User: A binder for this bacterial thioesterase domain-containing protein faces a mixed surface, where aromatic and aliphatic side chains lie among charged ones, many of them lysines. How does it cover the greasy parts without stranding the polar groups?

The target sequence is: MSMVLKTEKVIKEWTDYNGHLNVAYYVLIFDIAADIMLDNFKMGGMSAKKDKRTTFVAEMHTIYNQEVRLGEEVETHITYVDHDKKRIHYRLSMFHKEKKYLAATNEVLSLYVDLGQRKVVEFDPDRIKIIDDFIKKNLTKFKSDKLIFSGKLKK

The starting minibinder, 78 residues long, is: MIDLNGELVFRVRVPGNKELLIFRRDPDDNSYIAVFEVNGEVFYPNLLVYREDGKWKFVDADGESHTLEEVLELLKSL

Expert: Each step probes that with a mutation in the template, meaning the best design so far. All structures, and all verdicts on whether binding rises, falls or holds, are computed rather than measured.

User: What does p.Pro45Val do?

Expert: It scores far below the template. Binder Pro45, in strand 4, only grazes target Leu139, and the valine variant has no reliably predicted binding mode. So faint a contact explains little; proline's backbone constraint may be what matters.

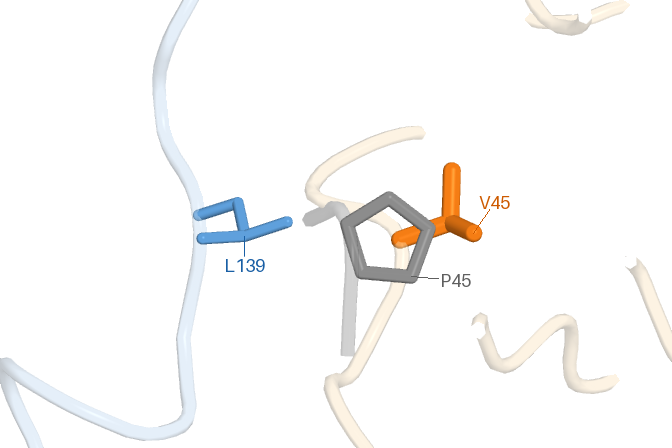
The p.Pro45Val site, with the old side chain gray, the new one orange and target Leu139 blue. Only one of the repeated predictions is pictured each time, with dashes for its possible hydrogen bonds; the text goes by what most predictions agree on, which may be fewer bonds.

User: And p.Gly63Ala, in strand 7?

Expert: The calculation strongly disfavors it. The glycine brushes target Leu102, whereas alanine leaves the binder's placement uncertain. Perhaps a methyl group lacks room, or the backbone needs a shape that glycine adopts more easily.

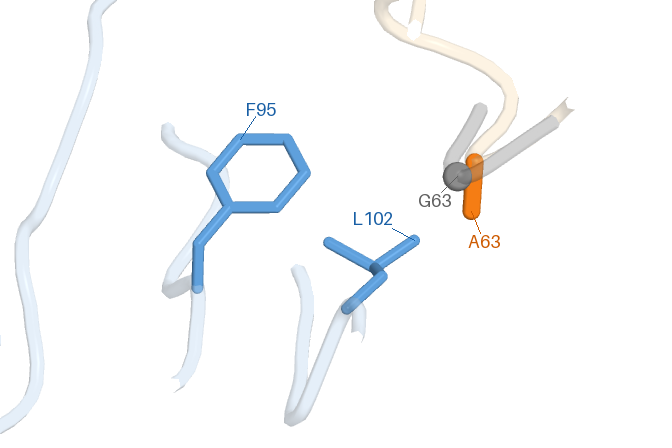
The p.Gly63Ala mutation beside target Phe95 and Leu102.

User: How does p.Phe36Arg fare?

Expert: It underperforms in silico. Binder Phe36, in strand 3, has no consistent contact with the target, and the arginine variant cannot be placed with confidence. Contacts do not explain this, though the charge might disturb the binder's own fold.

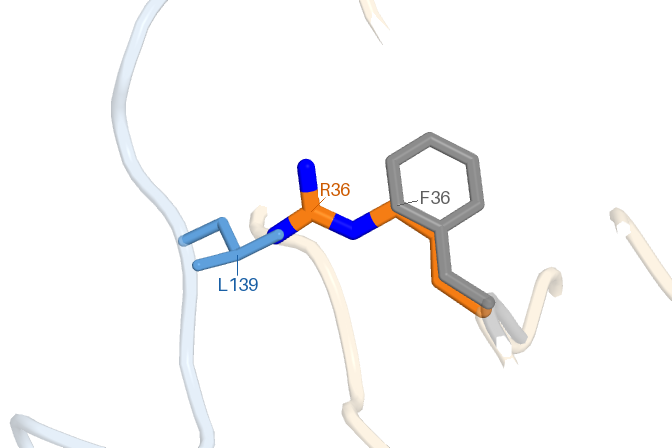
The p.Phe36Arg site with target Leu139.

User: What about the loop mutation p.Asn30Ser?

Expert: It is predicted to diminish binding sharply. Binder Asn30 hydrogen-bonds through its backbone to target Lys100, and serine yields no dependable complex. Serine has the same backbone atoms, so the asparagine side chain may help shape the loop.

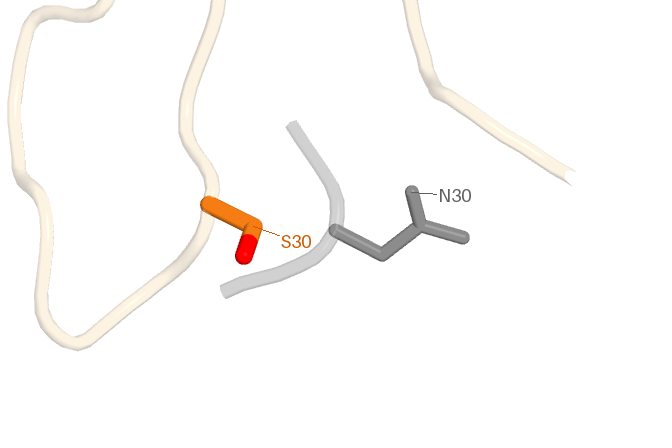
A close-up of p.Asn30Ser in the binder.

User: What happens with p.Asp60Leu?

Expert: It underperforms heavily in silico. Binder Asp60, in strand 6, rests against target Phe142. Leucine might seem a natural partner for that ring, yet the modelled arrangement becomes unreliable, suggesting that aspartate's size or polarity matters here.

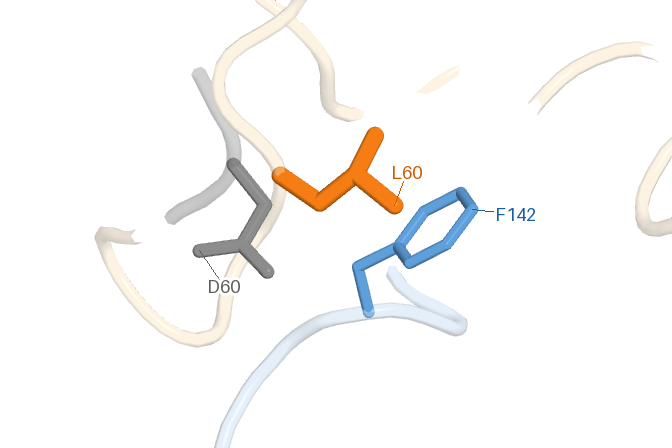
The p.Asp60Leu mutation next to target Phe142.

User: And p.Phe43Trp, in strand 4?

Expert: This scores below the template. The phenylalanine lies against target Lys137, whose long hydrocarbon stem can suit an aromatic face. With tryptophan no convincing complex emerges, possibly because the larger ring fits poorly.

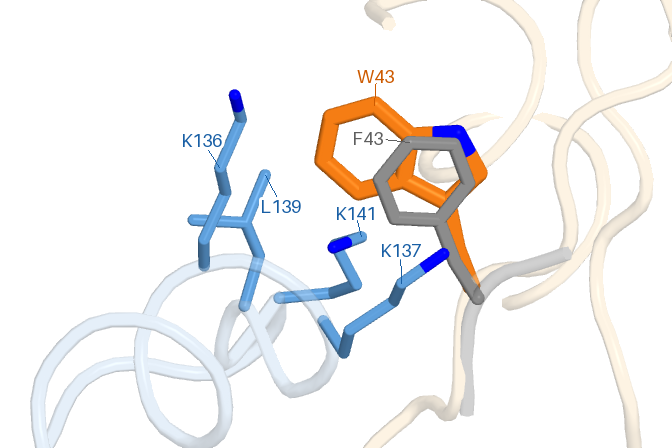
The p.Phe43Trp site among target Lys136, Lys137, Leu139 and Lys141.

User: What comes of p.Ala61Gly?

Expert: It outperforms the template in silico and is carried forward. This loop position keeps its backbone hydrogen bond to target Ser93 but gives up alanine's contact with target Thr79, and binder Asn46 stops touching target Thr140. Lost contacts hardly explain a gain; glycine may let the loop settle with less strain.

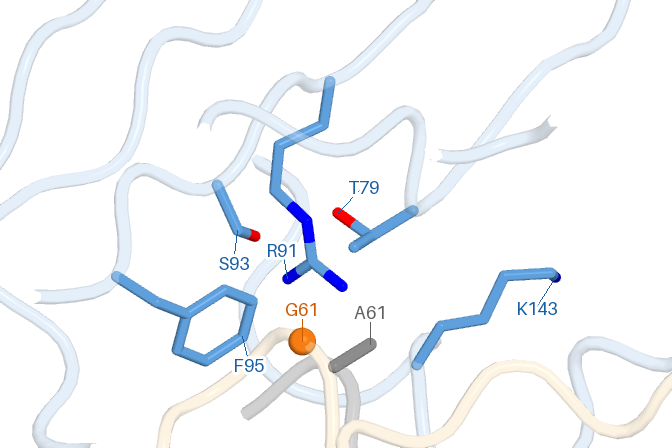
The p.Ala61Gly mutation with target Thr79, Arg91, Ser93 and Phe95.

User: On the Gly61 template, what does p.Asp29Ser do?

Expert: It scores about level, so the template keeps Asp29. That loop aspartate forms a salt bridge with target Lys97 and a backbone hydrogen bond to target Lys100, but sits near the like charge of target Glu75. Serine makes no lasting contact, so lost attraction and relieved repulsion may cancel.

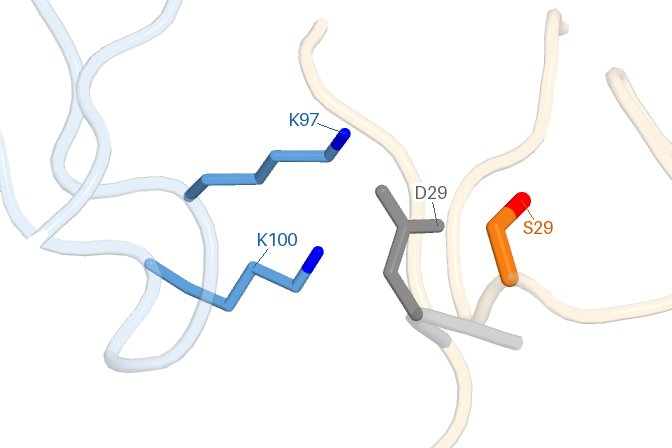
The p.Asp29Ser site with target Lys97 and Lys100.

User: How about p.Leu48Phe, in strand 5?

Expert: It is disfavored by the calculation. Leucine nestles against target Phe95 and Lys100. Phenylalanine keeps both and reaches target His77, while binder Phe43 gains contact with target Lys136. More contact need not mean better fit, and the ring may crowd this spot.

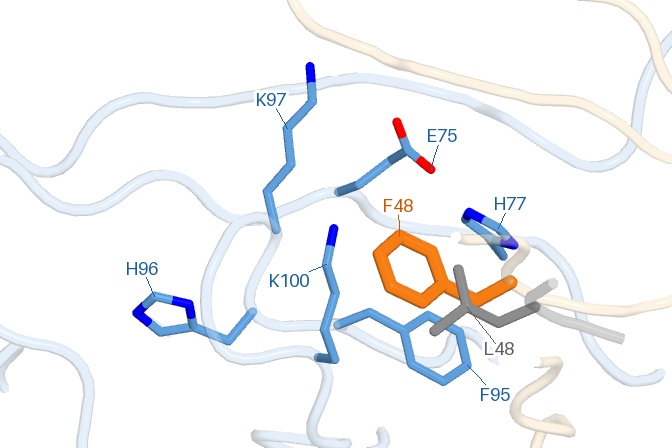
The p.Leu48Phe mutation facing target His77, Phe95 and Lys100.

User: And p.Leu48Trp at the same position?

Expert: That scores far below the template. Leucine's fit against target Phe95 and Lys100 gives way to an uncertain placement. The penalty grows from phenylalanine to tryptophan, which suggests limited room.

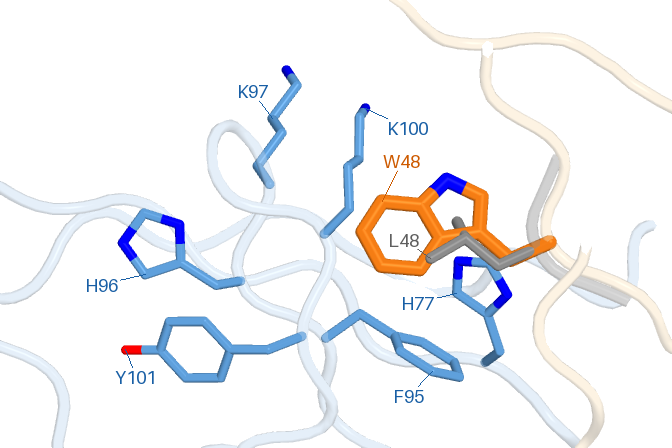
The p.Leu48Trp site with target His77, Phe95, Lys100 and Tyr101.

User: What does p.Asn30Asp do?

Expert: It is predicted to diminish binding. The backbone hydrogen bond to target Lys100 fades to a glancing touch, although binder Met1 now meets target Met1. A negative charge near lysine is evidently not enough; as with serine, the loop may miss asparagine's amide.

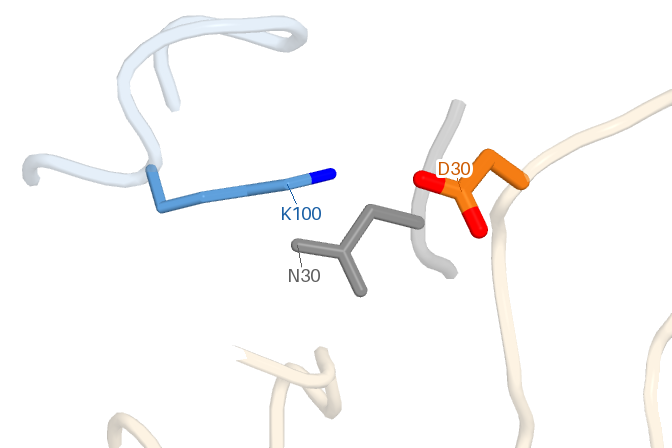
The p.Asn30Asp mutation beside target Lys100.

User: How does p.Gly61Val compare?

Expert: It underperforms by a wide margin in silico. Valine presses against target Thr79 and Ser144 but loses the backbone hydrogen bond to target Ser93. With glycine ahead of alanine and valine far behind glycine, bulk probably keeps this loop from seating well.

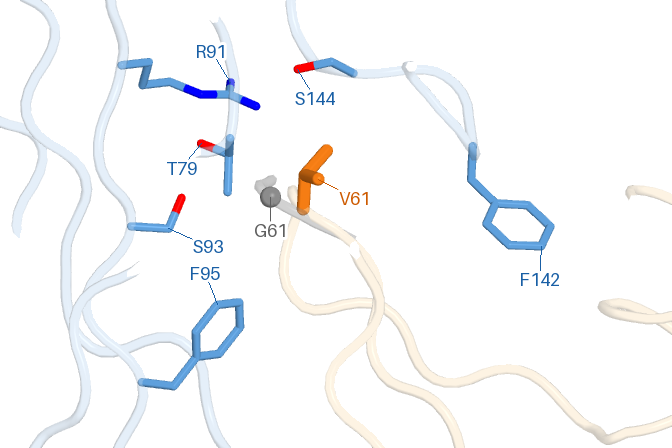
The p.Gly61Val site among target Thr79, Ser93 and Ser144.

User: What about p.Asn46Phe?

Expert: The calculation heavily disfavors it. Binder Asn46, in a loop, touches target Thr79 and hydrogen-bonds to its backbone, while also bonding backbone to backbone with target Leu139. Phenylalanine gives no trustworthy complex, plausibly because a ring cannot replace the amide's hydrogen bonding.

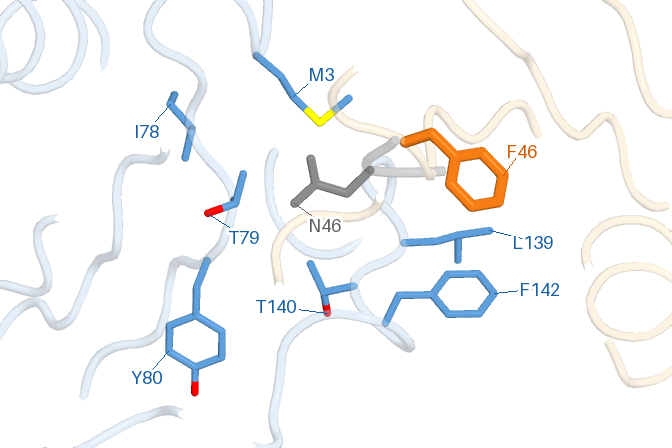
The p.Asn46Phe mutation with target Met3, Ile78, Thr79 and Leu139.

User: And p.Glu41Leu, in strand 4?

Expert: Binding is predicted to diminish greatly. The glutamate forms a salt bridge with target Lys137, and with leucine the binder's position is unresolved. Losing a negative charge beside this lysine is the likely cause.

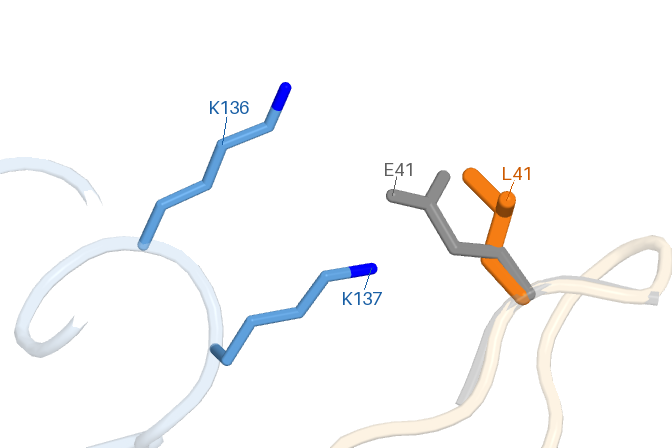
The p.Glu41Leu site near target Lys136 and Lys137.

User: What happens with p.Asn46Met?

Expert: It scores far below the template. Where asparagine bonds to the backbone of target Thr79 and Leu139, methionine gives no reliable arrangement. A flexible hydrophobic chain suffers as the rigid ring does, pointing to a need for a compact polar group.

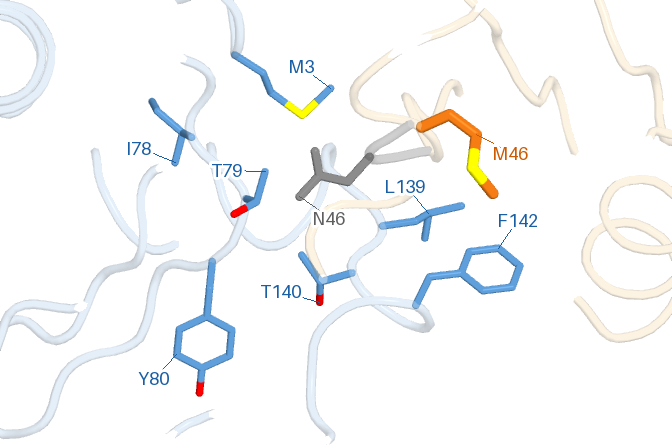
The p.Asn46Met mutation with target Ile78, Thr79, Leu139 and Thr140.

User: How does p.Val59Asp fare?

Expert: It is strongly disfavored by the calculation. Binder Val59, in strand 6, lightly touches target Phe95 and Lys100, and the aspartate variant has no clear binding mode. A carboxylate may be costly to shield from water beside that ring, and aspartate also suits strands poorly.

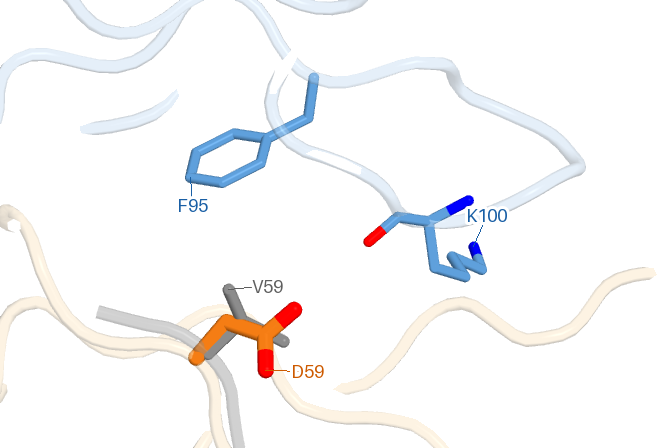
The p.Val59Asp site beside target Phe95 and Lys100.

User: And p.Leu74Trp, in helix 1?

Expert: It is predicted to boost binding and becomes the template. Leucine contacts target Lys141 and Phe142, whereas tryptophan lies along target Leu139, Thr140 and Lys141. Binder Leu47 also loses its contact with target Phe142. The broad indole may cover this target loop well enough to outweigh those losses.

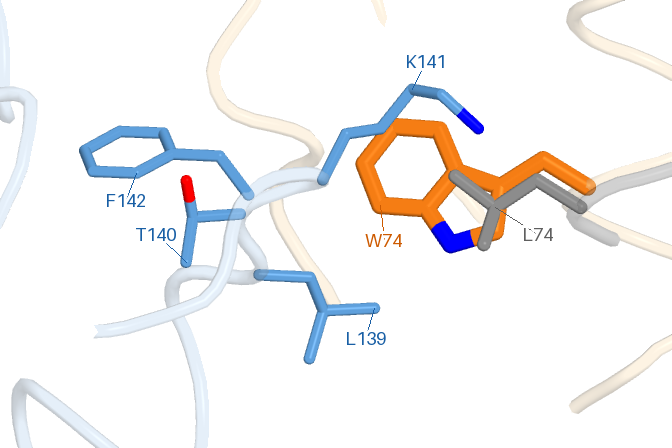
The p.Leu74Trp mutation with target Leu139, Thr140, Lys141 and Phe142.

User: Which design comes out best overall?

Expert: The one carrying p.Ala61Gly and p.Leu74Trp. It scores far above the start, and its interface is confidently predicted.

Its sequence is: MIDLNGELVFRVRVPGNKELLIFRRDPDDNSYIAVFEVNGEVFYPNLLVYREDGKWKFVDGDGESHTLEEVLEWLKSL

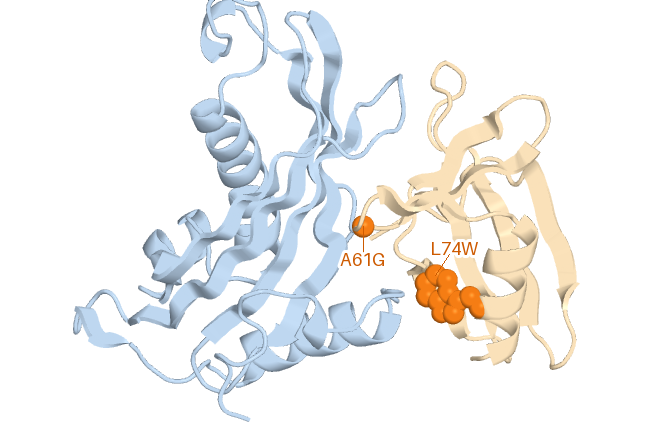
The whole final complex, with the target pale blue, the binder pale orange and the changes p.Ala61Gly and p.Leu74Trp as orange spheres.

User: So what does this target want from a binder?

Expert: The predictions favor close backbone pairing and matched charges. In the final model, binder Val42, Tyr44 and Asn46 hydrogen-bond along the target stretch from Lys137 to Leu139, and Asn46 also bonds to the backbone of target Ile78 and Thr79. Binder Glu41 pairs with target Lys136 and Lys137. Salt bridges from binder Arg25 to target Glu75 and binder Asp62 to target Arg91 are present but untested, while that of binder Asp29 appears dispensable.

For packing, the calculation prefers side chains sized to each binder site: tryptophan at 74, phenylalanine at 43, leucine at 48 and valine at 59. It also favors keeping binder Gly61, Gly63, Pro45, Asn30 and Phe36, possibly for the shape they give the chain.

The predictions argue against added bulk at binder positions 43, 48, 61 and 63, hydrophobic replacements for Glu41, Asn46 or Asp60, and the charges tried at 30, 36 and 59. Among these steps, a larger side chain is favored only at binder position 74, where it spreads across the target's loop.